The starting design is an 83-residue minibinder modelled against a gamma-glutamylcyclotransferase AIG2-like domain-containing protein from Meloidogyne. All structures and outcomes described here are computed predictions, and none has been tested experimentally.

Target: MFLFVYGTLRRGFNNKNSEKLNFLSKWMGKAIVPNAKLYYIKGDEFDYPAMVLNYNDGRDNDGDEIKQTCSNTSVIGDVFQLLDPESTFVWLDEYEECGPESPKPTEYLRKQIKVKLIEDGNGMEINENCWISVNTYIWNWPVENENGDLIAPVVECIESGDWLLHTNNKNK

Starting binder: SLAYFLVTFEDGSLRLEPNPDYRSTMTREEITRLLNFLFEYYMALKDGDTKEAERLLAEARTWGPEMKRNALKLAEIITRAMQ

The predicted pose of the binder on its target:
Amino acid sequence: MFLFVYGTLRRGFNNKNSEKLNFLSKWMGKAIVPNAKLYYIKGDEFDYPAMVLNYNDGRDNDGDEIKQTCSNTSVIGDVFQLLDPESTFVWLDEYEECGPESPKPTEYLRKQIKVKLIEDGNGMEINENCWISVNTYIWNWPVENENGDLIAPVVECIESGDWLLHTNNKNK
Amino acid sequence: SLAYFLVTFEDGSLRLEPNPDYRSTMTREEITRLLNFLFEYYMALKDGDTKEAERLLAEARTWGPEMKRNALKLAEIITRAMQ
């Protein structure tokens, strides 16, 4: 059973929860989610990312290009093989505040999606079309109003689609 | 004796996985509690926090028989693997 992470649990962060994920899993490499947007969320104690799946191809019903508030169409992250999925999802769902006791509507929902592998567990580039089904946490609150303005707690679009890169740039 | 988790050490990383040969009477909640204990114990050792490591072991000694046996045995295995 596979997990895709694109935020604070990514390989390259040195927080306690990232260490815990690595304690319970095997890193399988890097992947992208095509047709997805990444947003910056302003939290009370820390900031965090939100991935939204975008099934629009940027065109209206007539095929004309429509304006988008976020131009990024892919999100990069890491894939982990969970060595004990039943135990791992208990604490992951609590960490993401979408467990059975969490107040609804939760900010995230755990969903199964397909991702394209771009790097294997040895760090070697994958050039073939290699798709796998993974579990991941999808943002579940509104992002934009009818005018395309971002709705709090969403602050900005992360155009690179890369939380690790974005947070490193902010720390400069 | 056997334990619920197998401990593997590879490339400077320590990992847990379920032992397929272990027959457990622990609930999912108890297994999750055991896992959380083992991770906190590992982190205490990694940080050199001997007070926290001893506190965790003292807590585990109050647990029921299967939980206690697993906690103490796996903590010993983790300690040896990190030396």
């Amino acid at each position: 059973m596979f997990l895709f992470v694109y935020g604070t649990l990514r390989r390259g962060f040195n927080n306690k929860n990232s260490e815990k994920l690595n304690f319970l899993s095997k890193w399988m490499g890097k992947a992208i989610v095509p047709n997805a947007k990444l947003y910056y969320i302003k939290g009370d104690e820390f900031d965090y990312p939100a991935m939204v799946l975008n099934y629009n191809d940027g065109r209206d019903n007539d095929g004309d290009e429509i304006k988008q508030t976020c131009s990024n169409t892919s999100v990069i992250g890491d894939v982990f093989q969970l060595l004990d999925p039943e135990s791992t999802f208990v604490w992951l769902d609590e960490y993401e505040e979408c467990g059975p006791e969490s107040p609804k509507p939760t900010e995230y929902l755990r969903k199964q999606i397909k991702v394209k592998l771009i790097e294997d567990g040895n760090g070697m580039e994958i050039n073939e079309n290699c798709w796998i089904s993974v579990n991941t946490y999808i943002w579940n609150w509104p992002v934009e109003n009818e005018n395309g303005d971002l709705i709090a707690p969403v602050v900005e679009c992360i155009e690179s689609g890369d939380w690790l890169l974005h947070t490193n740039n902010k720390n400069k | 004796s056997l334990a619920y988790f197998l401990v593997t050490f590879e490339d400077g990383s320590l990992r847990l996985e379920p032992n397929p040969d272990y027959r457990s009477t622990m609930t999912r909640e108890e297994i999750t509690r055991l896992l959380n204990f083992l991770f906190e114990y590992y982190m205490a050792l990694k940080d050199g926090d001997t007070k926290e490591a001893e506190r965790l072991l003292a807590e585990a000694r109050t647990w029921g028989p299967e939980m206690k046996r697993n906690a103490l045995k796996l903590a010993e295995i983790i300690t040896r693997a990190m030396q």

The binder meets the target through its second strand and first helix. On the strand, L14 and L16 lie against target F23, L16 also forms a backbone hydrogen bond with it, and R15, E17 and P18 touch target L83. Along the helix, R28 forms salt bridges with target D84 and E86, L35 rests on L24, N36 hydrogen-bonds to K20, and F39 spans K16, E19, K20 and F23. Binder E40 and K46 pair with target K16 and E19, respectively. Each mutant is compared with the parent, the best design up to that point.

The R23K/R28Q mutant is predicted to bind better and becomes the parent. Binder position 23 lies in a loop and has no stable target contact with either residue. At 28, glutamine gives up the salt bridges and a hydrogen bond to target S87, but hydrogen-bonds to D84 and stays against E86. Binder F5 and L16 gain contact with target L83, and L35 with D84, while R15 loses its contacts and L16 its backbone bond. Closer packing around L83 may outweigh the lost charge pairs.

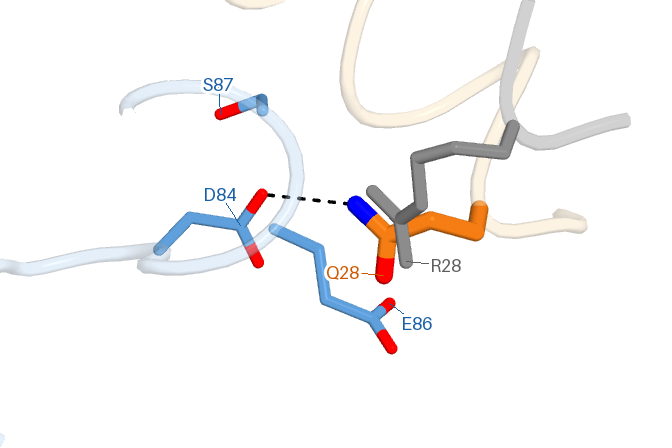
R28Q beside target D84, E86 and S87, with the old side chain in gray, the new one in orange and target residues in blue. Only one of the repeated predictions is pictured each time, with dashes for its possible hydrogen bonds; a bond that most other predictions lack is treated as absent in the text.

The sequence containing L35G and L38V is predicted to bind far more loosely and is discarded. In the parent, these helix 1 leucines cover target L24 and D84 (L35) and F23 (L38). The mutant cannot be placed reliably on the target. Both mutations remove nonpolar bulk, and glycine also tends to destabilize helices, so lost packing and a weakened helix are both plausible causes.

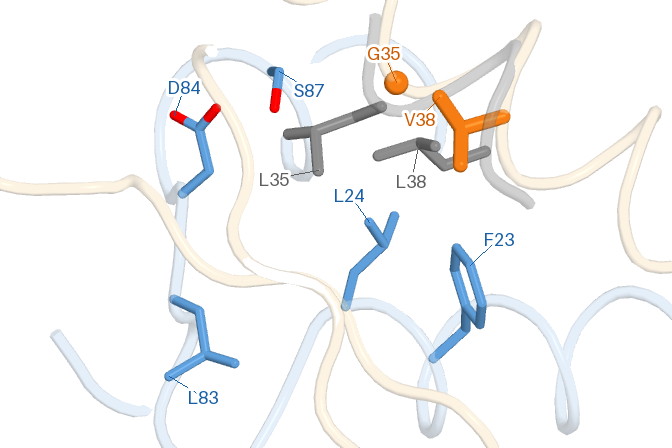
L35G and L38V with target F23, L24, L83, D84 and S87.

The reversion Q28R lowers predicted affinity and is not kept. Arginine restores the salt bridges to target D84 and E86, and the original contacts of R15 and the backbone bond of L16 return. However, binder F5 and L16 leave target L83, and T32 leaves S87. With K23 retained, this comparison isolates position 28: glutamine is preferred in this background, even beside acidic residues.

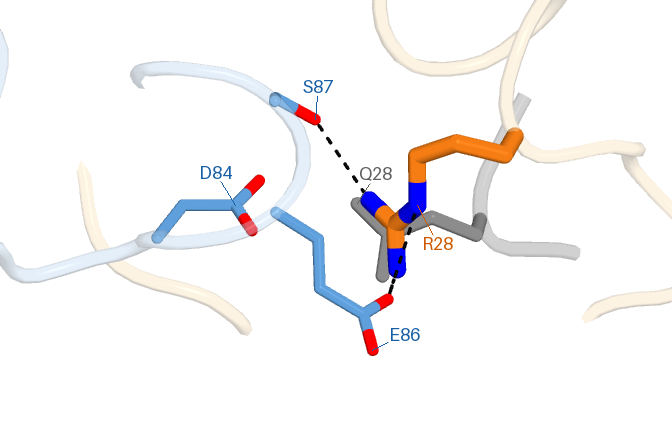
Q28R with target D84, E86 and S87.

According to the model, I77M likely enhances binding, and it is carried forward. Position 77 is in helix 3, and neither isoleucine nor methionine touches the target consistently. The contacts do not explain the gain, although the flexible, unbranched methionine might suit the binder's own helix packing.

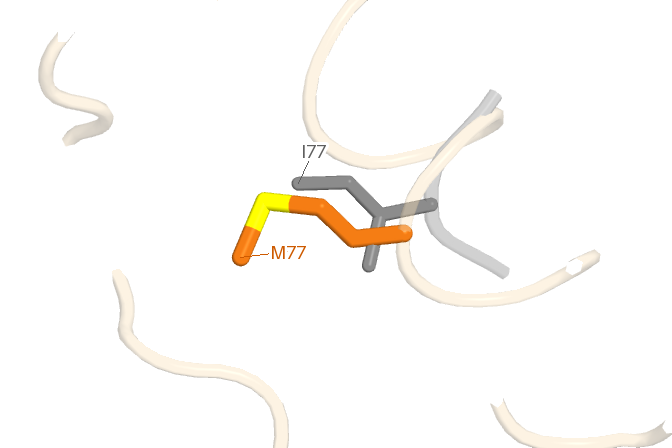
I77M, with no target residue close enough to be drawn.

The R69H mutant shows essentially no predicted gain or loss, so the parent stands. This helix 3 position has no lasting target contact before or after, which may be why it tolerates a shorter, mostly neutral side chain.

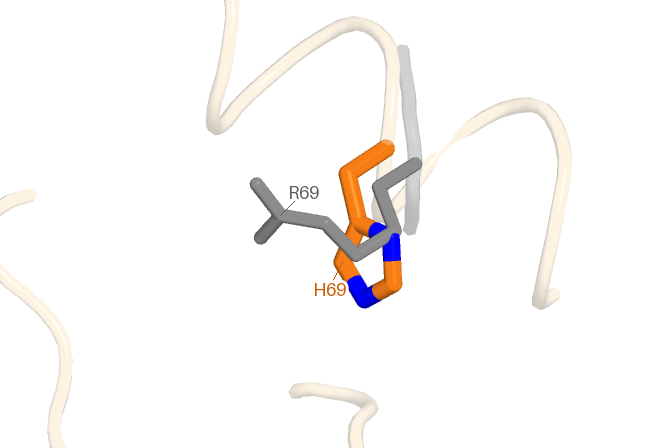
R69H, with no target residue near enough to appear.

The sequence containing F9N, P18A and E40D is predicted to bind more tightly and becomes the parent. Position 9, in strand 1, stays off the interface. In strand 2, alanine only grazes target L83, where proline rested, and in helix 1 the shorter aspartate loses the salt bridge to target K16. Meanwhile, binder Y4 replaces F5 against L83, R15 reaches target F23, and L16 regains its backbone bond to F23. The strands may be better seated, but no single mutation can be credited.

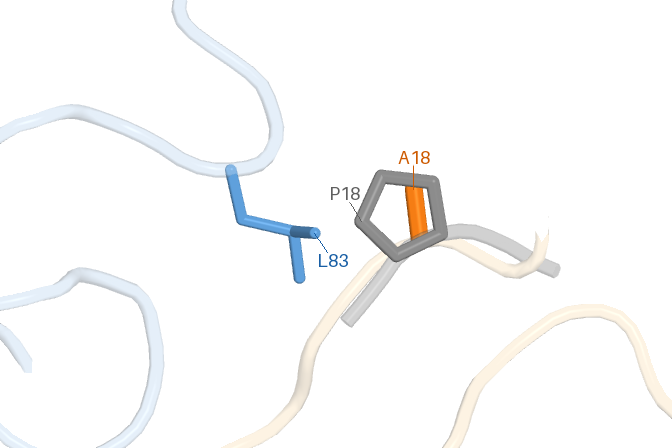
P18A beside target L83.

Together, Y4I and L16E sharply lower predicted affinity and are rejected. Isoleucine keeps little of the tyrosine's contact with target L83, and glutamate loses both the backbone bond to F23 and the leucine's packing against F23 and L83. The binder shifts, taking L14 and R15 away from F23. A carboxylate is a poor match for this nonpolar patch and is a likely cause, though Y4I may contribute.

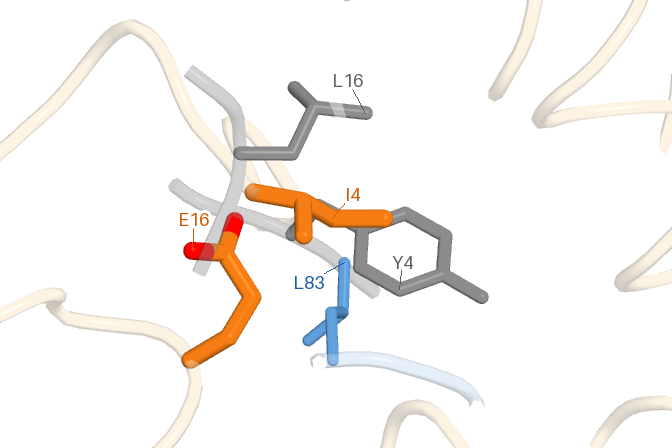
L16E and Y4I near target L83, with the parent superimposed on the mutant's pose.

Q28H with M43S likely has little effect on binding in the model, and neither is kept. Histidine lies against target E86 and S87 without the hydrogen bond to D84. Further along helix 1, serine trades the methionine's contact with target E19 for a hydrogen bond to K16. At each position, a new contact may compensate for the old one.

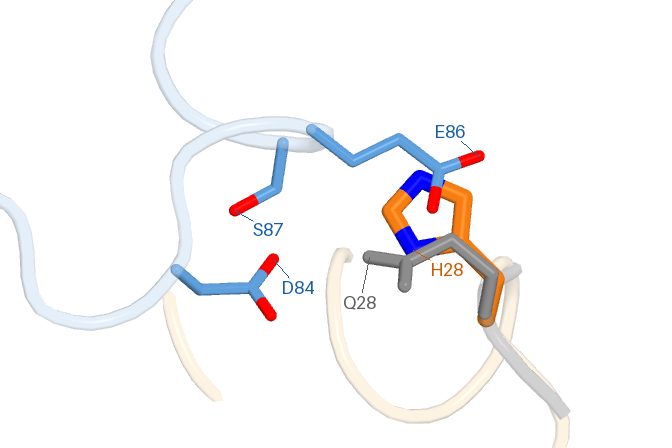
Q28H with target D84, E86 and S87.

The L16M/K46R mutant is predicted to bind about as well as the parent, which is retained. Methionine preserves the backbone bond and side-chain contact with target F23. It loses L83, which binder L35 now touches. Arginine maintains the salt bridge from position 46 to target E19. Both mutations conserve the original chemistry, nonpolar at 16 and positive at 46, which probably accounts for the tolerance.

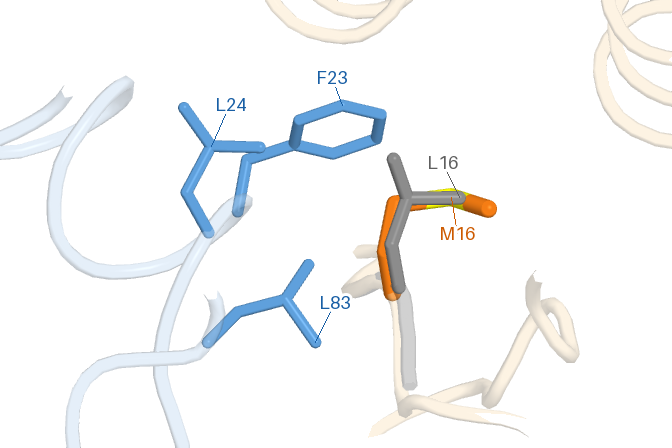
L16M with target F23, L24 and L83.

The sequence containing N9L, K73E and R80E binds with about the same predicted tightness and is not adopted. None of these positions, in strand 1 and helix 3, engages the target in either design. That may explain why even reversing charges makes little difference.

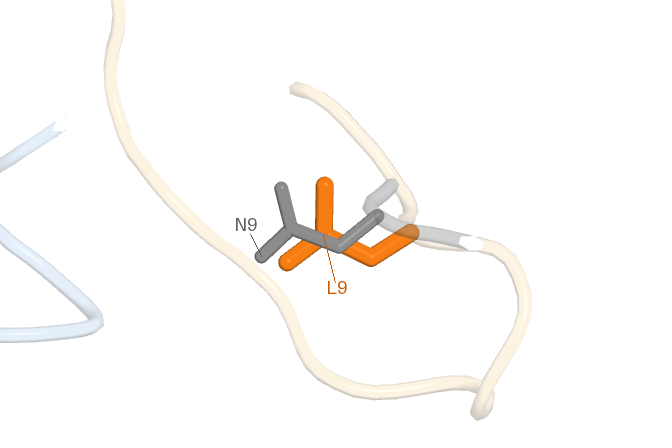
N9L, with no target residue within drawing distance.

Combining E17M, L35Y and F39E greatly lowers predicted affinity, and the parent stays. Binder E17 only brushes target L83 in the parent, whereas L35 sits on L24 and D84, and F39 covers F23 and the side chains of K16, E19 and K20. The model finds no dependable binding position for the mutant. Glutamate at 39 removes a broad nonpolar surface and would bring negative charge near target E19, while tyrosine may crowd the space at 35. Either could be responsible, and E17M cannot be excluded.

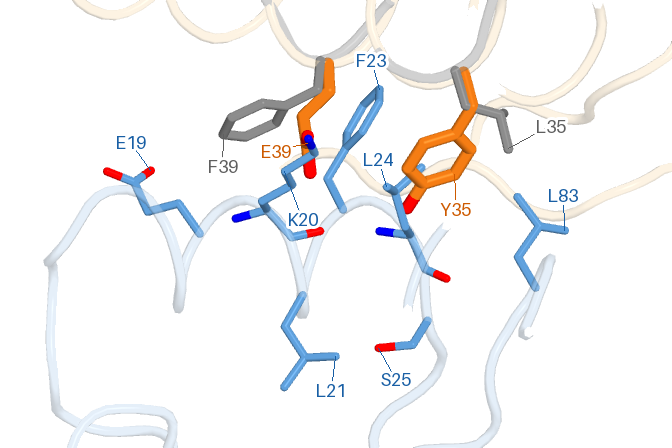
L35Y and F39E superimposed on the parent's pose, with target E19, K20, L21, F23, L24, S25 and L83.

The model suggests that T32M with F39W leaves binding largely unchanged, so neither is retained. In helix 1, methionine keeps the threonine's contact with target S87 and extends to V90. Tryptophan still covers E19, K20 and F23 but not K16. Binder N36 loses its hydrogen bond to K20, and M43 its contact with E19. A larger aromatic ring appears to fit, perhaps at some cost to its neighbors.

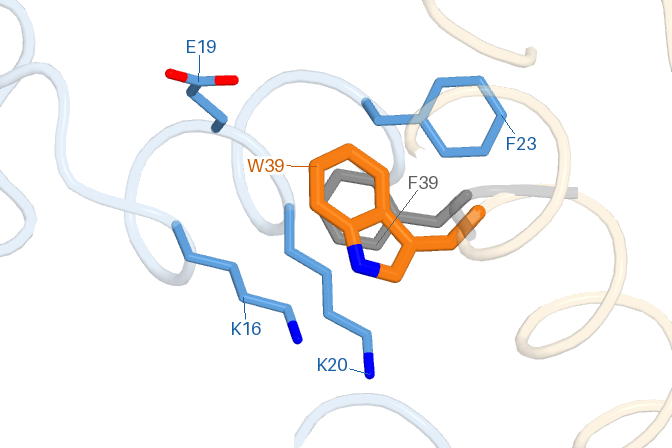
F39W with target K16, E19, K20 and F23.

The F5Y/L14V/Q28R mutant offers no clear predicted gain or loss and is set aside. Position 5 remains away from the target, valine at 14 still touches target F23, and binder I78 now reaches F23 as well. Arginine again forms salt bridges with D84 and E86, and again brings no improvement. Its earlier penalty is not evident here, so that cost may depend on the background or be offset by the other mutations.

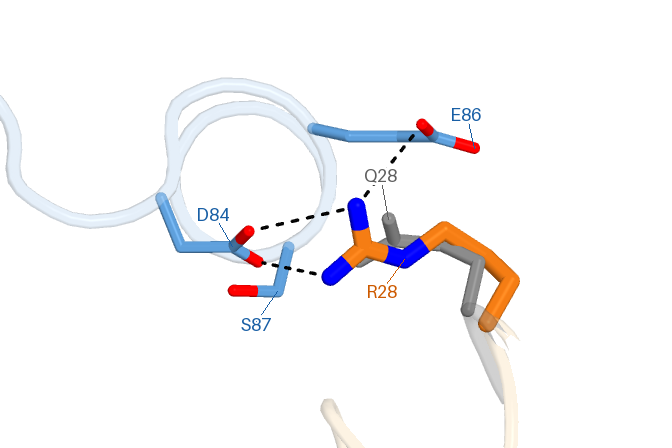
Q28R in the triple mutant, with target D84, E86 and S87.

The sequence containing L35A, L38F and M43S is predicted to bind more loosely and is dropped. Alanine scarcely reaches target L24 and loses D84, while phenylalanine at 38 keeps contact with F23. S43 again hydrogen-bonds to target K16, which gains a salt bridge with binder D47 but loses contact with F39. Because M43S was tolerated earlier, the missing bulk at 35 is the likeliest cause, although L38F is not tested alone.

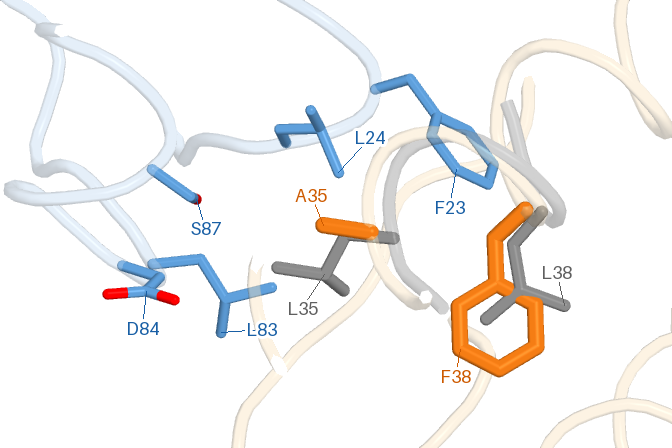
L35A and L38F with target F23, L24, L83, D84 and S87.

On its own, Q28H keeps predicted affinity roughly unchanged and does not replace the parent. As before, histidine exchanges the hydrogen bond to target D84 for contact with S87 while staying against E86. That bond therefore seems replaceable, and the matching result with M43S present implies that M43S is also close to neutral.

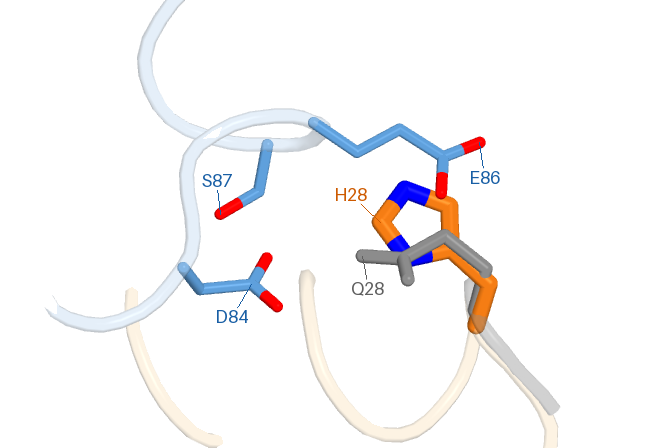
Q28H as a single mutation, with target D84, E86 and S87.

In the model, E17Y with Q28W likely diminishes binding severely, and both are rejected. Tyrosine at 17, like glutamate, makes only marginal contact with target L83. Tryptophan lies against E86 and V90 and loses the hydrogen bond to D84. That loss alone is an unlikely explanation, since histidine shares it. The bulky ring may suit this acidic region poorly, but the contacts do not settle which mutation is responsible.

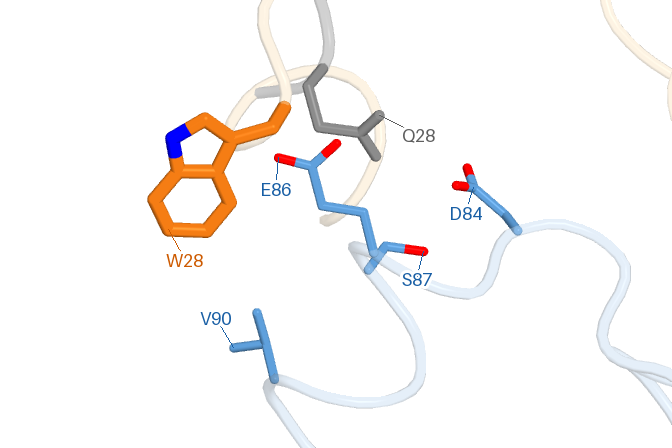
Q28W with target D84, E86, S87 and V90.

The best design overall carries F9N, P18A, R23K, R28Q, E40D and I77M. It is predicted to bind far better than the starting design, with a confidently modelled interface.

Final binder: SLAYFLVTNEDGSLRLEANPDYKSTMTQEEITRLLNFLFDYYMALKDGDTKEAERLLAEARTWGPEMKRNALKLAEMITRAMQ

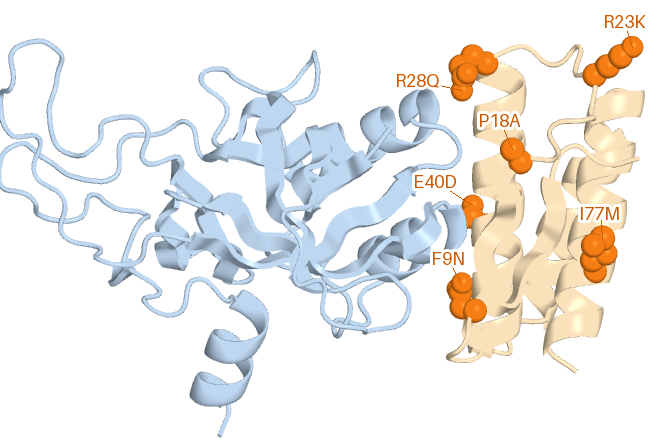
The final complex, with the target in pale blue, the binder in pale orange and side chains that differ from the start as orange spheres.

The predictions favor a binder that covers target F23, L24 and L83 with nonpolar side chains. Binder L14, L16, L38, F39 and Y42 surround F23, L35 covers L24, and Y4 and L16 meet L83, with the backbone bond from L16 to F23 securing the strand. Leucine or methionine suits position 16, and an aromatic ring suits 39. Leucine is the safest choice at 35, as every mutant replacing it fares worse, although each also carries other mutations.

At the polar edges, the models favor glutamine or histidine at 28, beside target D84 and E86, and accept lysine or arginine at 46, opposite E19. Additional salt bridges do not reliably improve predicted binding, and methionine at 77 helps without any direct contact. The changes to avoid, all inferred from combined mutants, are acidic residues at 16 or 39, glycine, alanine or tyrosine at 35, and tryptophan at 28 together with tyrosine at 17.